Refining a nanobody against a surface-adhesin E family protein

The target is a surface-adhesin E family protein from Noviherbaspirillum humi, possibly a single domain of it.

Target sequence: MKKALLPNEKLLLIAVFATAPAWASWTQVATHDAADVYVDLATVESVGNSKQLWMLANFKERGQGGELSLRSHIEIDCSQHATRQLKGFGHDEAMGKGQMMFSVFKPGDWKEIEGTTGDAVMKVVCSS

Starting nanobody, numbered sequentially along the chain: DVQLVESGGGVVQPGGSLRLSCVASGYTPRFFEMGWYRQAPGKEREKVAHIGRTGRAYYADSAKGRFTISRDESKNTVYLQMNSLRPEDTAAYYCRAITLVLEVDYWGQGTLVTVSS

In silico complex, binder last:
Amino acid sequence: MKKALLPNEKLLLIAVFATAPAWASWTQVATHDAADVYVDLATVESVGNSKQLWMLANFKERGQGGELSLRSHIEIDCSQHATRQLKGFGHDEAMGKGQMMFSVFKPGDWKEIEGTTGDAVMKVVCSS
Amino acid sequence: DVQLVESGGGVVQPGGSLRLSCVASGYTPRFFEMGWYRQAPGKEREKVAHIGRTGRAYYADSAKGRFTISRDESKNTVYLQMNSLRPEDTAAYYCRAITLVLEVDYWGQGTLVTVSS
């Protein structure tokens, strides 16, 4: 078996993955009747005793607000098993693309994480 | 914060009608589906209807043909029009909102519906 030397010298010069790239790295964590749900693992960061990250719902059908996707900035308290939304955006194309149709900037209340999607997110974000 | 306040309950005779309202006060994320649940004394809470973000409605068998759920996004309000009411519809009716990005539930305090002669 011939192992070709990867062109890492080119990638090392060009691939500056340490800079926060403009594109998201979406990982699917759940499927619902109406949406597929993703997390952007590259956006996970510790803020105090909490984790913050971006999540996305990618809808199968356009909503009345004109949206085909929602991006949400989420805060998770791993020790308290709780979450809240910090802000969110509705977009008229899939995967957080296209025109922003609406936004929410008021943080929600802390709520206990429940259900399949919440469990999946906890496993990925809190490194059980 | 999302806070759900129901209104429109009351006492009505069999065959009568009521219209319930659920107002979401404060900022309301456009991330959730809304619905109506009910709980009769001594029974478990059960779904009556829900309306998705597309405006599509879904009904429990006990509600089909008699109840209509609708939403006015400009007023952050969901309605349940209840027609042909029966004594079995007597319950506390609760508004629920559920987010699709995370499974976060919001519940109202409830409004009482009594159907009796």
């Amino acid at each position: 078996m011939k192992k070709a030397l990867l062109p890492n010298e080119k990638l090392l010069l060009i691939a500056v993955f340490a800079t926060a790239p403009a594109w998201a790295s979406w990982t699917q964590v759940a499927t619902h009747d109406a949406a597929d749900v993703y997390v952007d693992l590259a956006t996970v960061e510790s803020v105090g005793n909490s984790k913050q990250l971006w999540m996305l719902a990618n809808f199968k059908e356009r909503g009345q607000g004109g949206e085909l996707s929602l991006r949400s900035h989420i805060e998770i308290d791993c020790s308290q098993h709780a979450t809240r939304q910090l802000k969110g955006f509705g977009h008229d194309e899939a995967m957080g693309k296209g025109q922003m149709m609406f936004s929410v900037f008021k943080p929600g209340d802390w709520k206990e994480i429940e259900g399949t999607t919440g469990d999946a997110v906890m496993k990925v974000v809190c490194s059980s | 914060d999302v806070q759900l306040v129901e209104s429109g309950g009351g006492v009505v005779q069999p065959g009568g009608s009521l219209r319930l309202s659920c107002v979401a006060s404060g900022y309301t994320p456009r991330f959730f589906e809304m619905g109506w649940y009910r709980q009769a004394p001594g029974k478990e809470r059960e779904k009556v209807a829900h309306i998705g973000r597309t405006g599509r409605a879904y009904y429990a068998d006990s509600a089909k043909g008699r109840f209509t759920i609708s939403r006015d996004e400009s007023k952050n309000t969901v309605y349940l029009q209840m027609n042909s009411l029966r004594p079995e519809d007597t319950a506390a009716y609760y508004c629920r909102a559920i987010t699709l990005v995370l499974e976060v539930d919001y519940w109202g305090q409830g409004t009482l519906v009594t159907v009796s002669s």

None of these binders has been made or assayed, and every structure and outcome is a prediction.

The first step is R53H, in CDR2. Predicted binding verdict for this change in the binder: improved. Arg53 lies against the target's Phe59, forms a salt bridge with Glu67, and hydrogen bonds to the backbone of Glu61, Gln64 and Glu67. Histidine gives up both links to Glu67, keeps the rest and adds packing on Gly63. Elsewhere the binder's Val101 gains the target's Leu56 and Ala57, and the binder's Phe32 gains Ala34, while its Phe31 loses Leu70 and Gly88. A compact ring may fit beside this target loop better than a long, flexible chain, and an exposed salt bridge is often worth little. This variant becomes the incumbent, the best design so far.

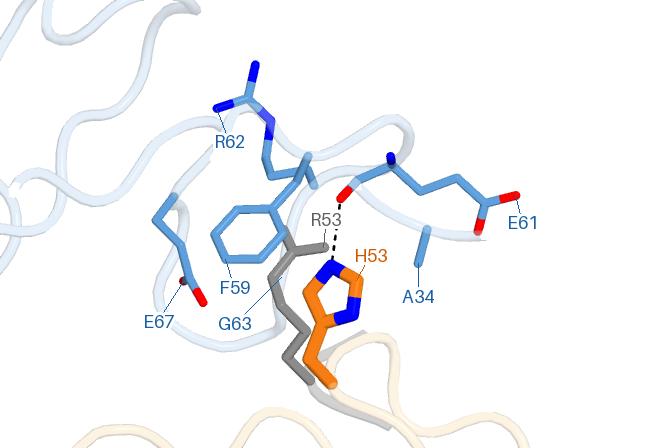
R53H near the target's Phe59, Glu61, Gly63 and Glu67, with the old side chain in gray, the new one in orange and target residues in blue. Each close-up shows one of several predicted models, with close polar atoms joined by dashes; the discussion ignores those that don't recur across predictions.

Next comes Y106Q, in CDR3. Its modelled interface with the target is likely worse than that of the incumbent. Tyr106 rests against the target's Lys111, a natural pairing because an aromatic face can cover the hydrocarbon stretch of a lysine. Glutamine offers no such face. The variant cannot be placed on the target with confidence, so we have no new contacts to read. Tyrosine stays.

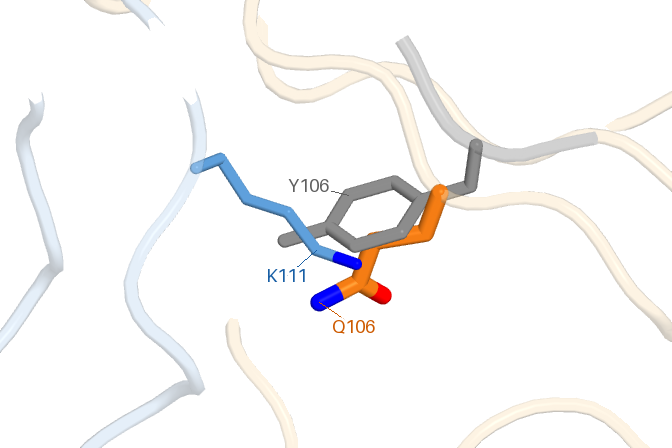
Y106Q beside the target's Lys111.

We turn to G55E, in CDR2. The predicted verdict on G55E is reduced binding. The binder's Gly55 only grazes the target's Gln64, and with glutamate the docking becomes uncertain. Glycine can adopt backbone angles that other residues resist, so it may be shaping the loop that carries His53. We keep it.

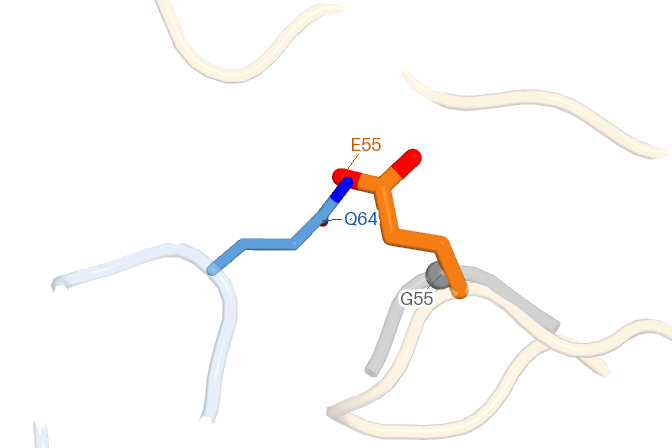
G55E near the target's Gln64, with the variant laid onto the earlier design's pose.

The following step combines L102F and Y106S, both in CDR3. Predicted binding verdict for the pair: greatly worsened. In the incumbent, Leu102 nestles against the target's Met55 and Thr83, on strands, and Thr117, on a helix, while Tyr106 covers Lys111. The variant has no reliable binding position. A rigid phenyl ring may not fit the leucine's space, and serine is too short to replace the tyrosine, but we cannot divide the loss between them. Neither change is kept.

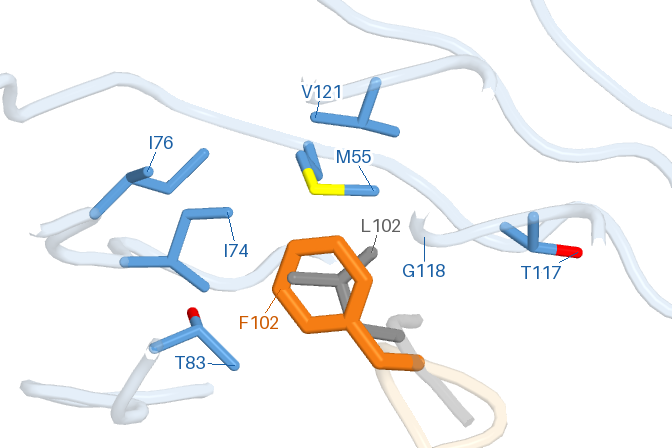
L102F among the target's Met55, Ile74, Thr83, Thr117 and Val121.

Now consider L100I, also in CDR3. Its modelled interface is likely about equal to that of the incumbent. Leu100 lightly brushes the target's Ala35, Ala57, Phe59 and Leu70, and isoleucine settles more firmly on the last two. The binder's Phe31 picks up Leu70 and Gln85, and its Arg30 picks up Gly65, but the contacts that Phe32 and Val101 gained in the first step disappear. The two isomers are alike in size and hydrophobicity, and the gains and losses seem to cancel. The incumbent stands.

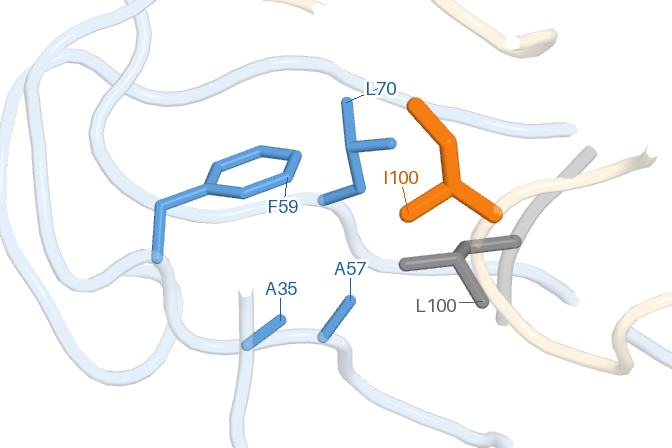
L100I beside the target's Ala35, Ala57, Phe59 and Leu70.

We return to CDR2 with G55R. The predicted verdict on G55R is sharply reduced binding. The faint touch of Gly55 on the target's Gln64 again gives way to a complex that cannot be modelled with confidence. Since a negative and a positive side chain both fare poorly, the sign of the charge is an unlikely explanation. Lack of room or a need for glycine's flexibility would fit both results, and the change is dropped.

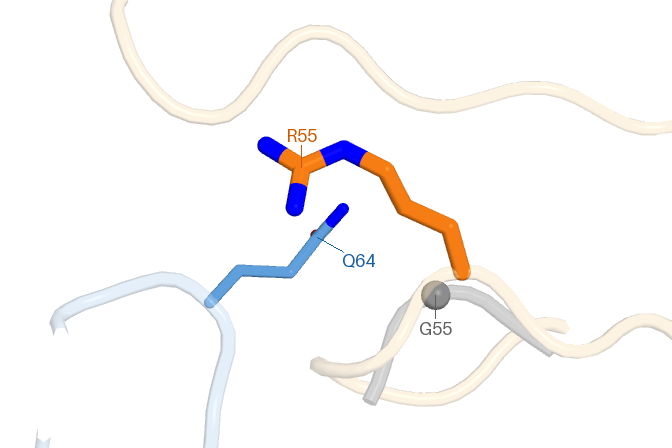
G55R near the target's Gln64, with the variant superimposed on the earlier design's pose.

The next step pairs F32M, in CDR1, with L102W, in CDR3. Predicted binding verdict for these changes: much worsened. The binder's Phe32 lies on the target's Ala34 and Phe59, and Leu102 still sits among Met55, Thr83 and Thr117. No dependable arrangement emerges for the variant. Methionine removes an aromatic partner for Phe59, and tryptophan asks for far more room than leucine, so either could be responsible. Both are discarded.

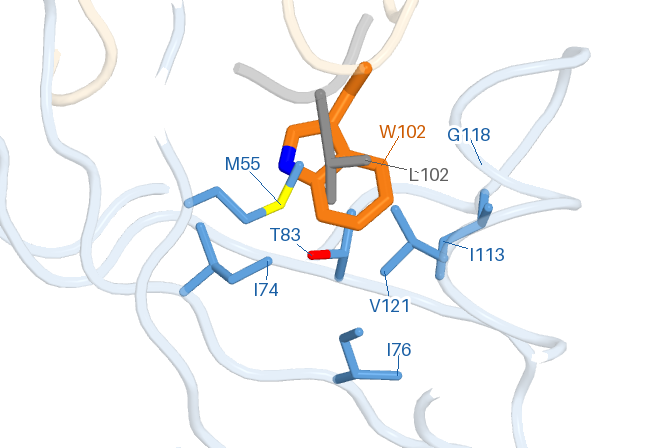
L102W among the target's Met55, Ile74, Thr83, Ile113 and Val121.

Then comes L100W. Its modelled interface is likely worse than that of the incumbent. Where leucine makes only light contact, tryptophan presses on the target's Ala34, Ala35, Phe59 and Leu70. Its neighbours in the binder move, however. Val101 leaves the target's Met55, Leu56 and Ala57 for Gln85, and Leu102 gains Ile113 and Gly118. The large ring probably pushes CDR3 out of its seat, so better packing at one residue comes at a cost to the loop. Leucine stays.

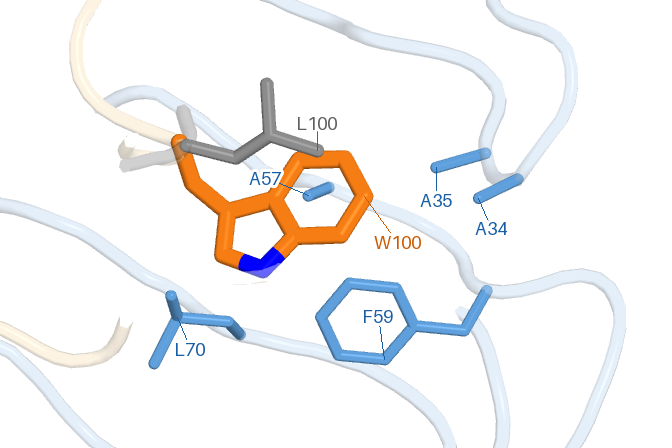
L100W beside the target's Ala34, Ala35, Ala57, Phe59 and Leu70.

The next change is Y106N. The predicted verdict on Y106N is reduced binding. The tyrosine's contact with the target's Lys111 is at stake again, and the asparagine variant finds no convincing placement. As with glutamine, a polar amide seems a poor substitute for a broad ring, so the incumbent is unchanged.

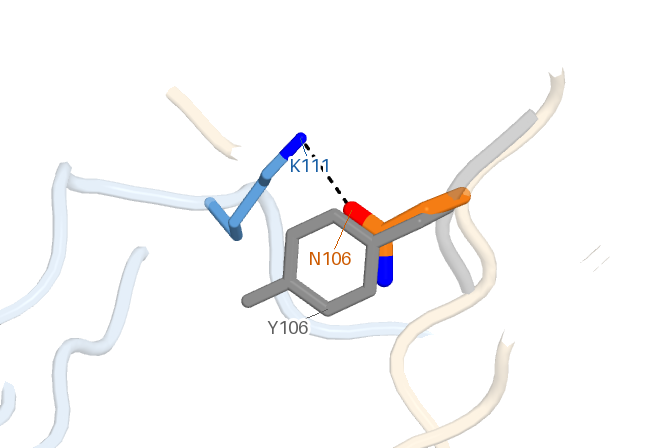
Y106N beside the target's Lys111.

We move to CDR1 with R30G. Predicted binding verdict for this change in the binder: greatly improved. Arg30 leans on the target's Phe102, whereas glycine only skims Glu67, Leu70 and Phe102. The whole binder shifts on the target. Its Thr28 now meets the target's Val104, and its Phe31 gains Leu70 and Gln85, although Phe32 loses Ala34 and Val101 loses Leu56 and Ala57. Removing the long side chain, or freeing the backbone, plausibly lets CDR1 seat its phenylalanine more fully. A residue can make a contact and still stand in the way of a better arrangement. R30G joins R53H in the incumbent.

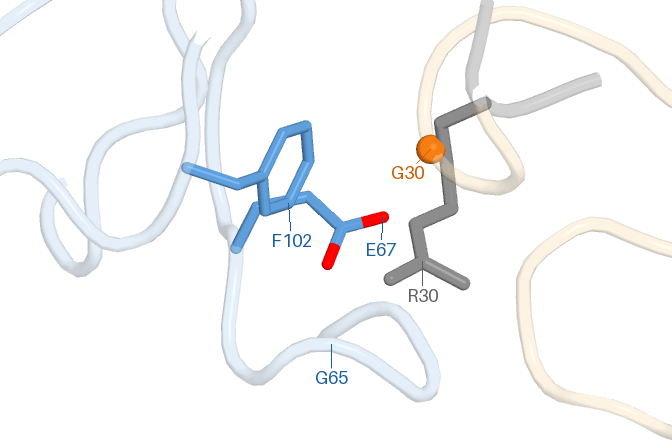
R30G near the target's Gly65, Glu67 and Phe102.

Y106N is now tried on this new background. Its modelled interface is likely far worse than that of the incumbent. This time we can read the contacts: tyrosine lies along the target's Lys111, while asparagine scarcely reaches it. The binder's Phe31 loses Gln85 and Phe89, and Leu100 loses a backbone hydrogen bond to the target's His32. The binder's Glu103 gains a hydrogen bond to His32 and packing on Thr117, but its Asp105 comes close to the target's Glu114, a like charge. These scattered effects suggest that the tyrosine helps hold the binding loops in position. It is retained.

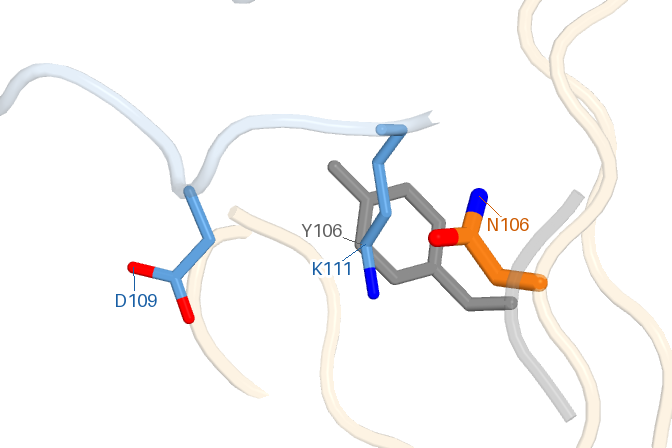
Y106N near the target's Asp109 and Lys111.

The following step joins T28I, in CDR1, with V101M, in CDR3. The predicted verdict on the pair is sharply reduced binding. In the incumbent, Thr28 touches the target's Val104, and Val101 sits on the target's Met55, Leu70 and Ser72. The variant yields no trustworthy complex. Both changes add hydrophobic bulk next to hydrophobic partners, so the old contacts do not explain the loss, and we cannot assign it to either one. The pair is set aside.

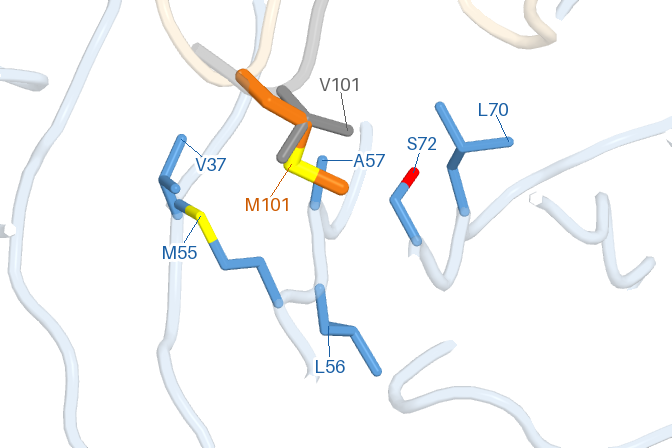
V101M among the target's Val37, Met55, Leu56, Ala57, Leu70 and Ser72.

Next, V101M is combined with D105S, also in CDR3. Predicted binding verdict for this combination: improved. Met101 keeps valine's partners on the target, Met55, Leu70 and Ser72, and extends to Leu56, Ala57 and Arg71. A flexible, unbranched side chain seems well suited to spreading across these strands. Ser105, like the aspartate before it, hardly meets the target's Lys111, but the change removes a negative charge from the vicinity of the target's Glu114. The binder's Leu102 loses Ile74. Neither change is tested alone, and methionine also appears in the preceding loss, so the credit belongs to the pair. Both enter the incumbent.

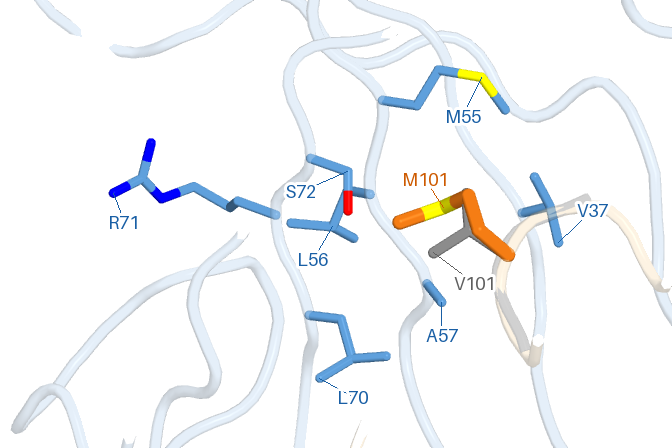
V101M against the target's Met55, Leu56, Ala57, Leu70, Arg71 and Ser72.

We then take T28I together with L100I. The modelled interface for this pair is likely worse than that of the incumbent. Ile28 keeps threonine's contact with the target's Val104 and adds the target's Phe102, and the binder's Leu102 regains Ile74. Ile100 still rests on Phe59 but lacks leucine's backbone hydrogen bond to His32. That bond may matter, although L100I was roughly neutral before the binder shifted. T28I has now appeared in two losing pairs, which raises suspicion without isolating it. Neither change is kept.

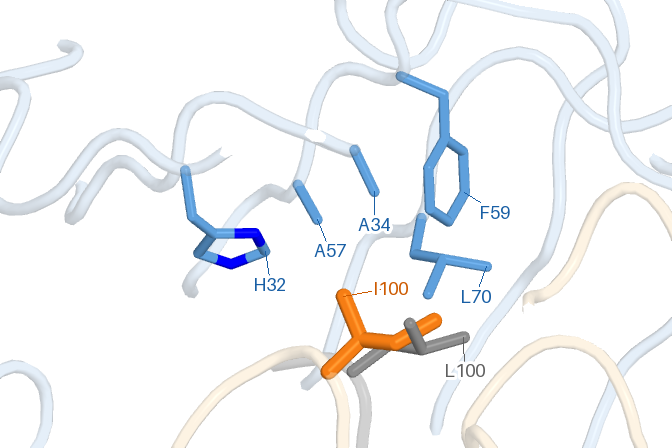
L100I near the target's His32, Ala34, Ala57, Phe59 and Leu70.

Now we examine L102Q. The predicted verdict on L102Q is sharply reduced binding. Leu102 fits between the target's Met55, Thr83 and Val121, and with glutamine the binder has no well-defined position. Glutamine is similar in size, but burying its amide in a largely nonpolar site would be costly. Together with the pairs containing phenylalanine and tryptophan, this suggests a site that prefers a medium-sized aliphatic side chain. The change is rejected.

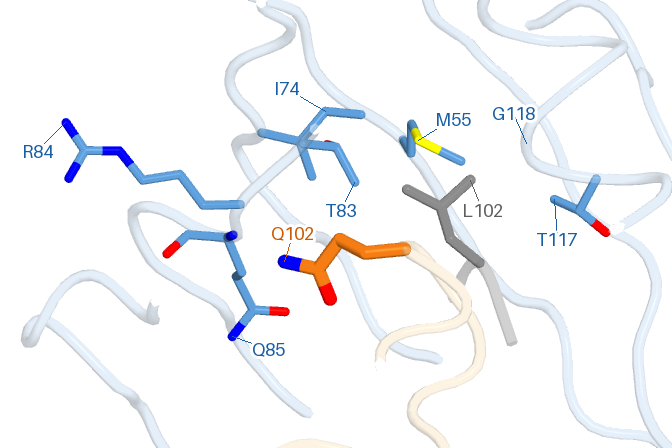
L102Q among the target's Met55, Ile74, Thr83, Gln85 and Thr117.

The best design overall carries R30G, R53H, V101M and D105S. It is predicted to bind far better than the starting nanobody, and its interface is modelled with confidence.

Final sequence: DVQLVESGGGVVQPGGSLRLSCVASGYTPGFFEMGWYRQAPGKEREKVAHIGHTGRAYYADSAKGRFTISRDESKNTVYLQMNSLRPEDTAAYYCRAITLMLEVSYWGQGTLVTVSS

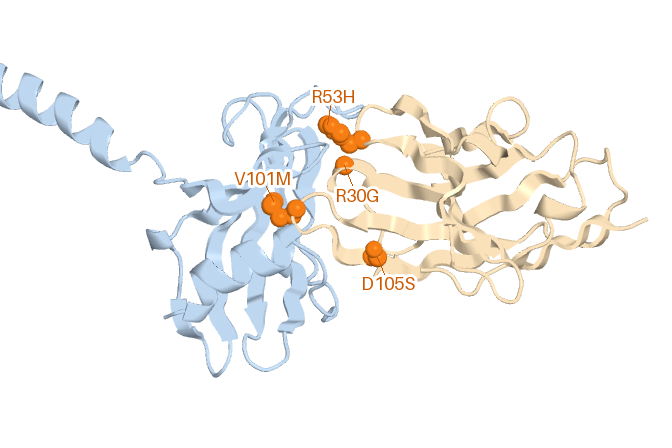
The whole final complex, with the target in pale blue, the binder in pale orange and the side chains that differ from the start as orange spheres.

For this target, the predictions favor a CDR3 that lays medium-sized hydrophobic side chains across the strands. The binder's Leu100 covers Phe59 and bonds through its backbone to His32, Met101 spans the target's Met55 to Ala57 and Leu70 to Ser72, and Leu102 fills the space by Met55, Thr83 and Val121. Met101 is supported only in company with Ser105, and Tyr106 supplies a ring for the target's Lys111.

In CDR1, they favor glycine at position 30 beside Phe31, whose ring meets the target's Leu70, Phe89, Phe102 and Val104. In CDR2, they favor a compact His53 against the target's Phe59 and the loop from Glu61 to Gln64, with Gly55 left in place and the binder's Arg56 paired with Glu61. They argue against long charged side chains at binder positions 30 and 55, tryptophan at 100, glutamine at 102 and smaller polar residues at 106. Aromatics at 102 and isoleucine at 28 also look unpromising, though that evidence comes only from paired changes.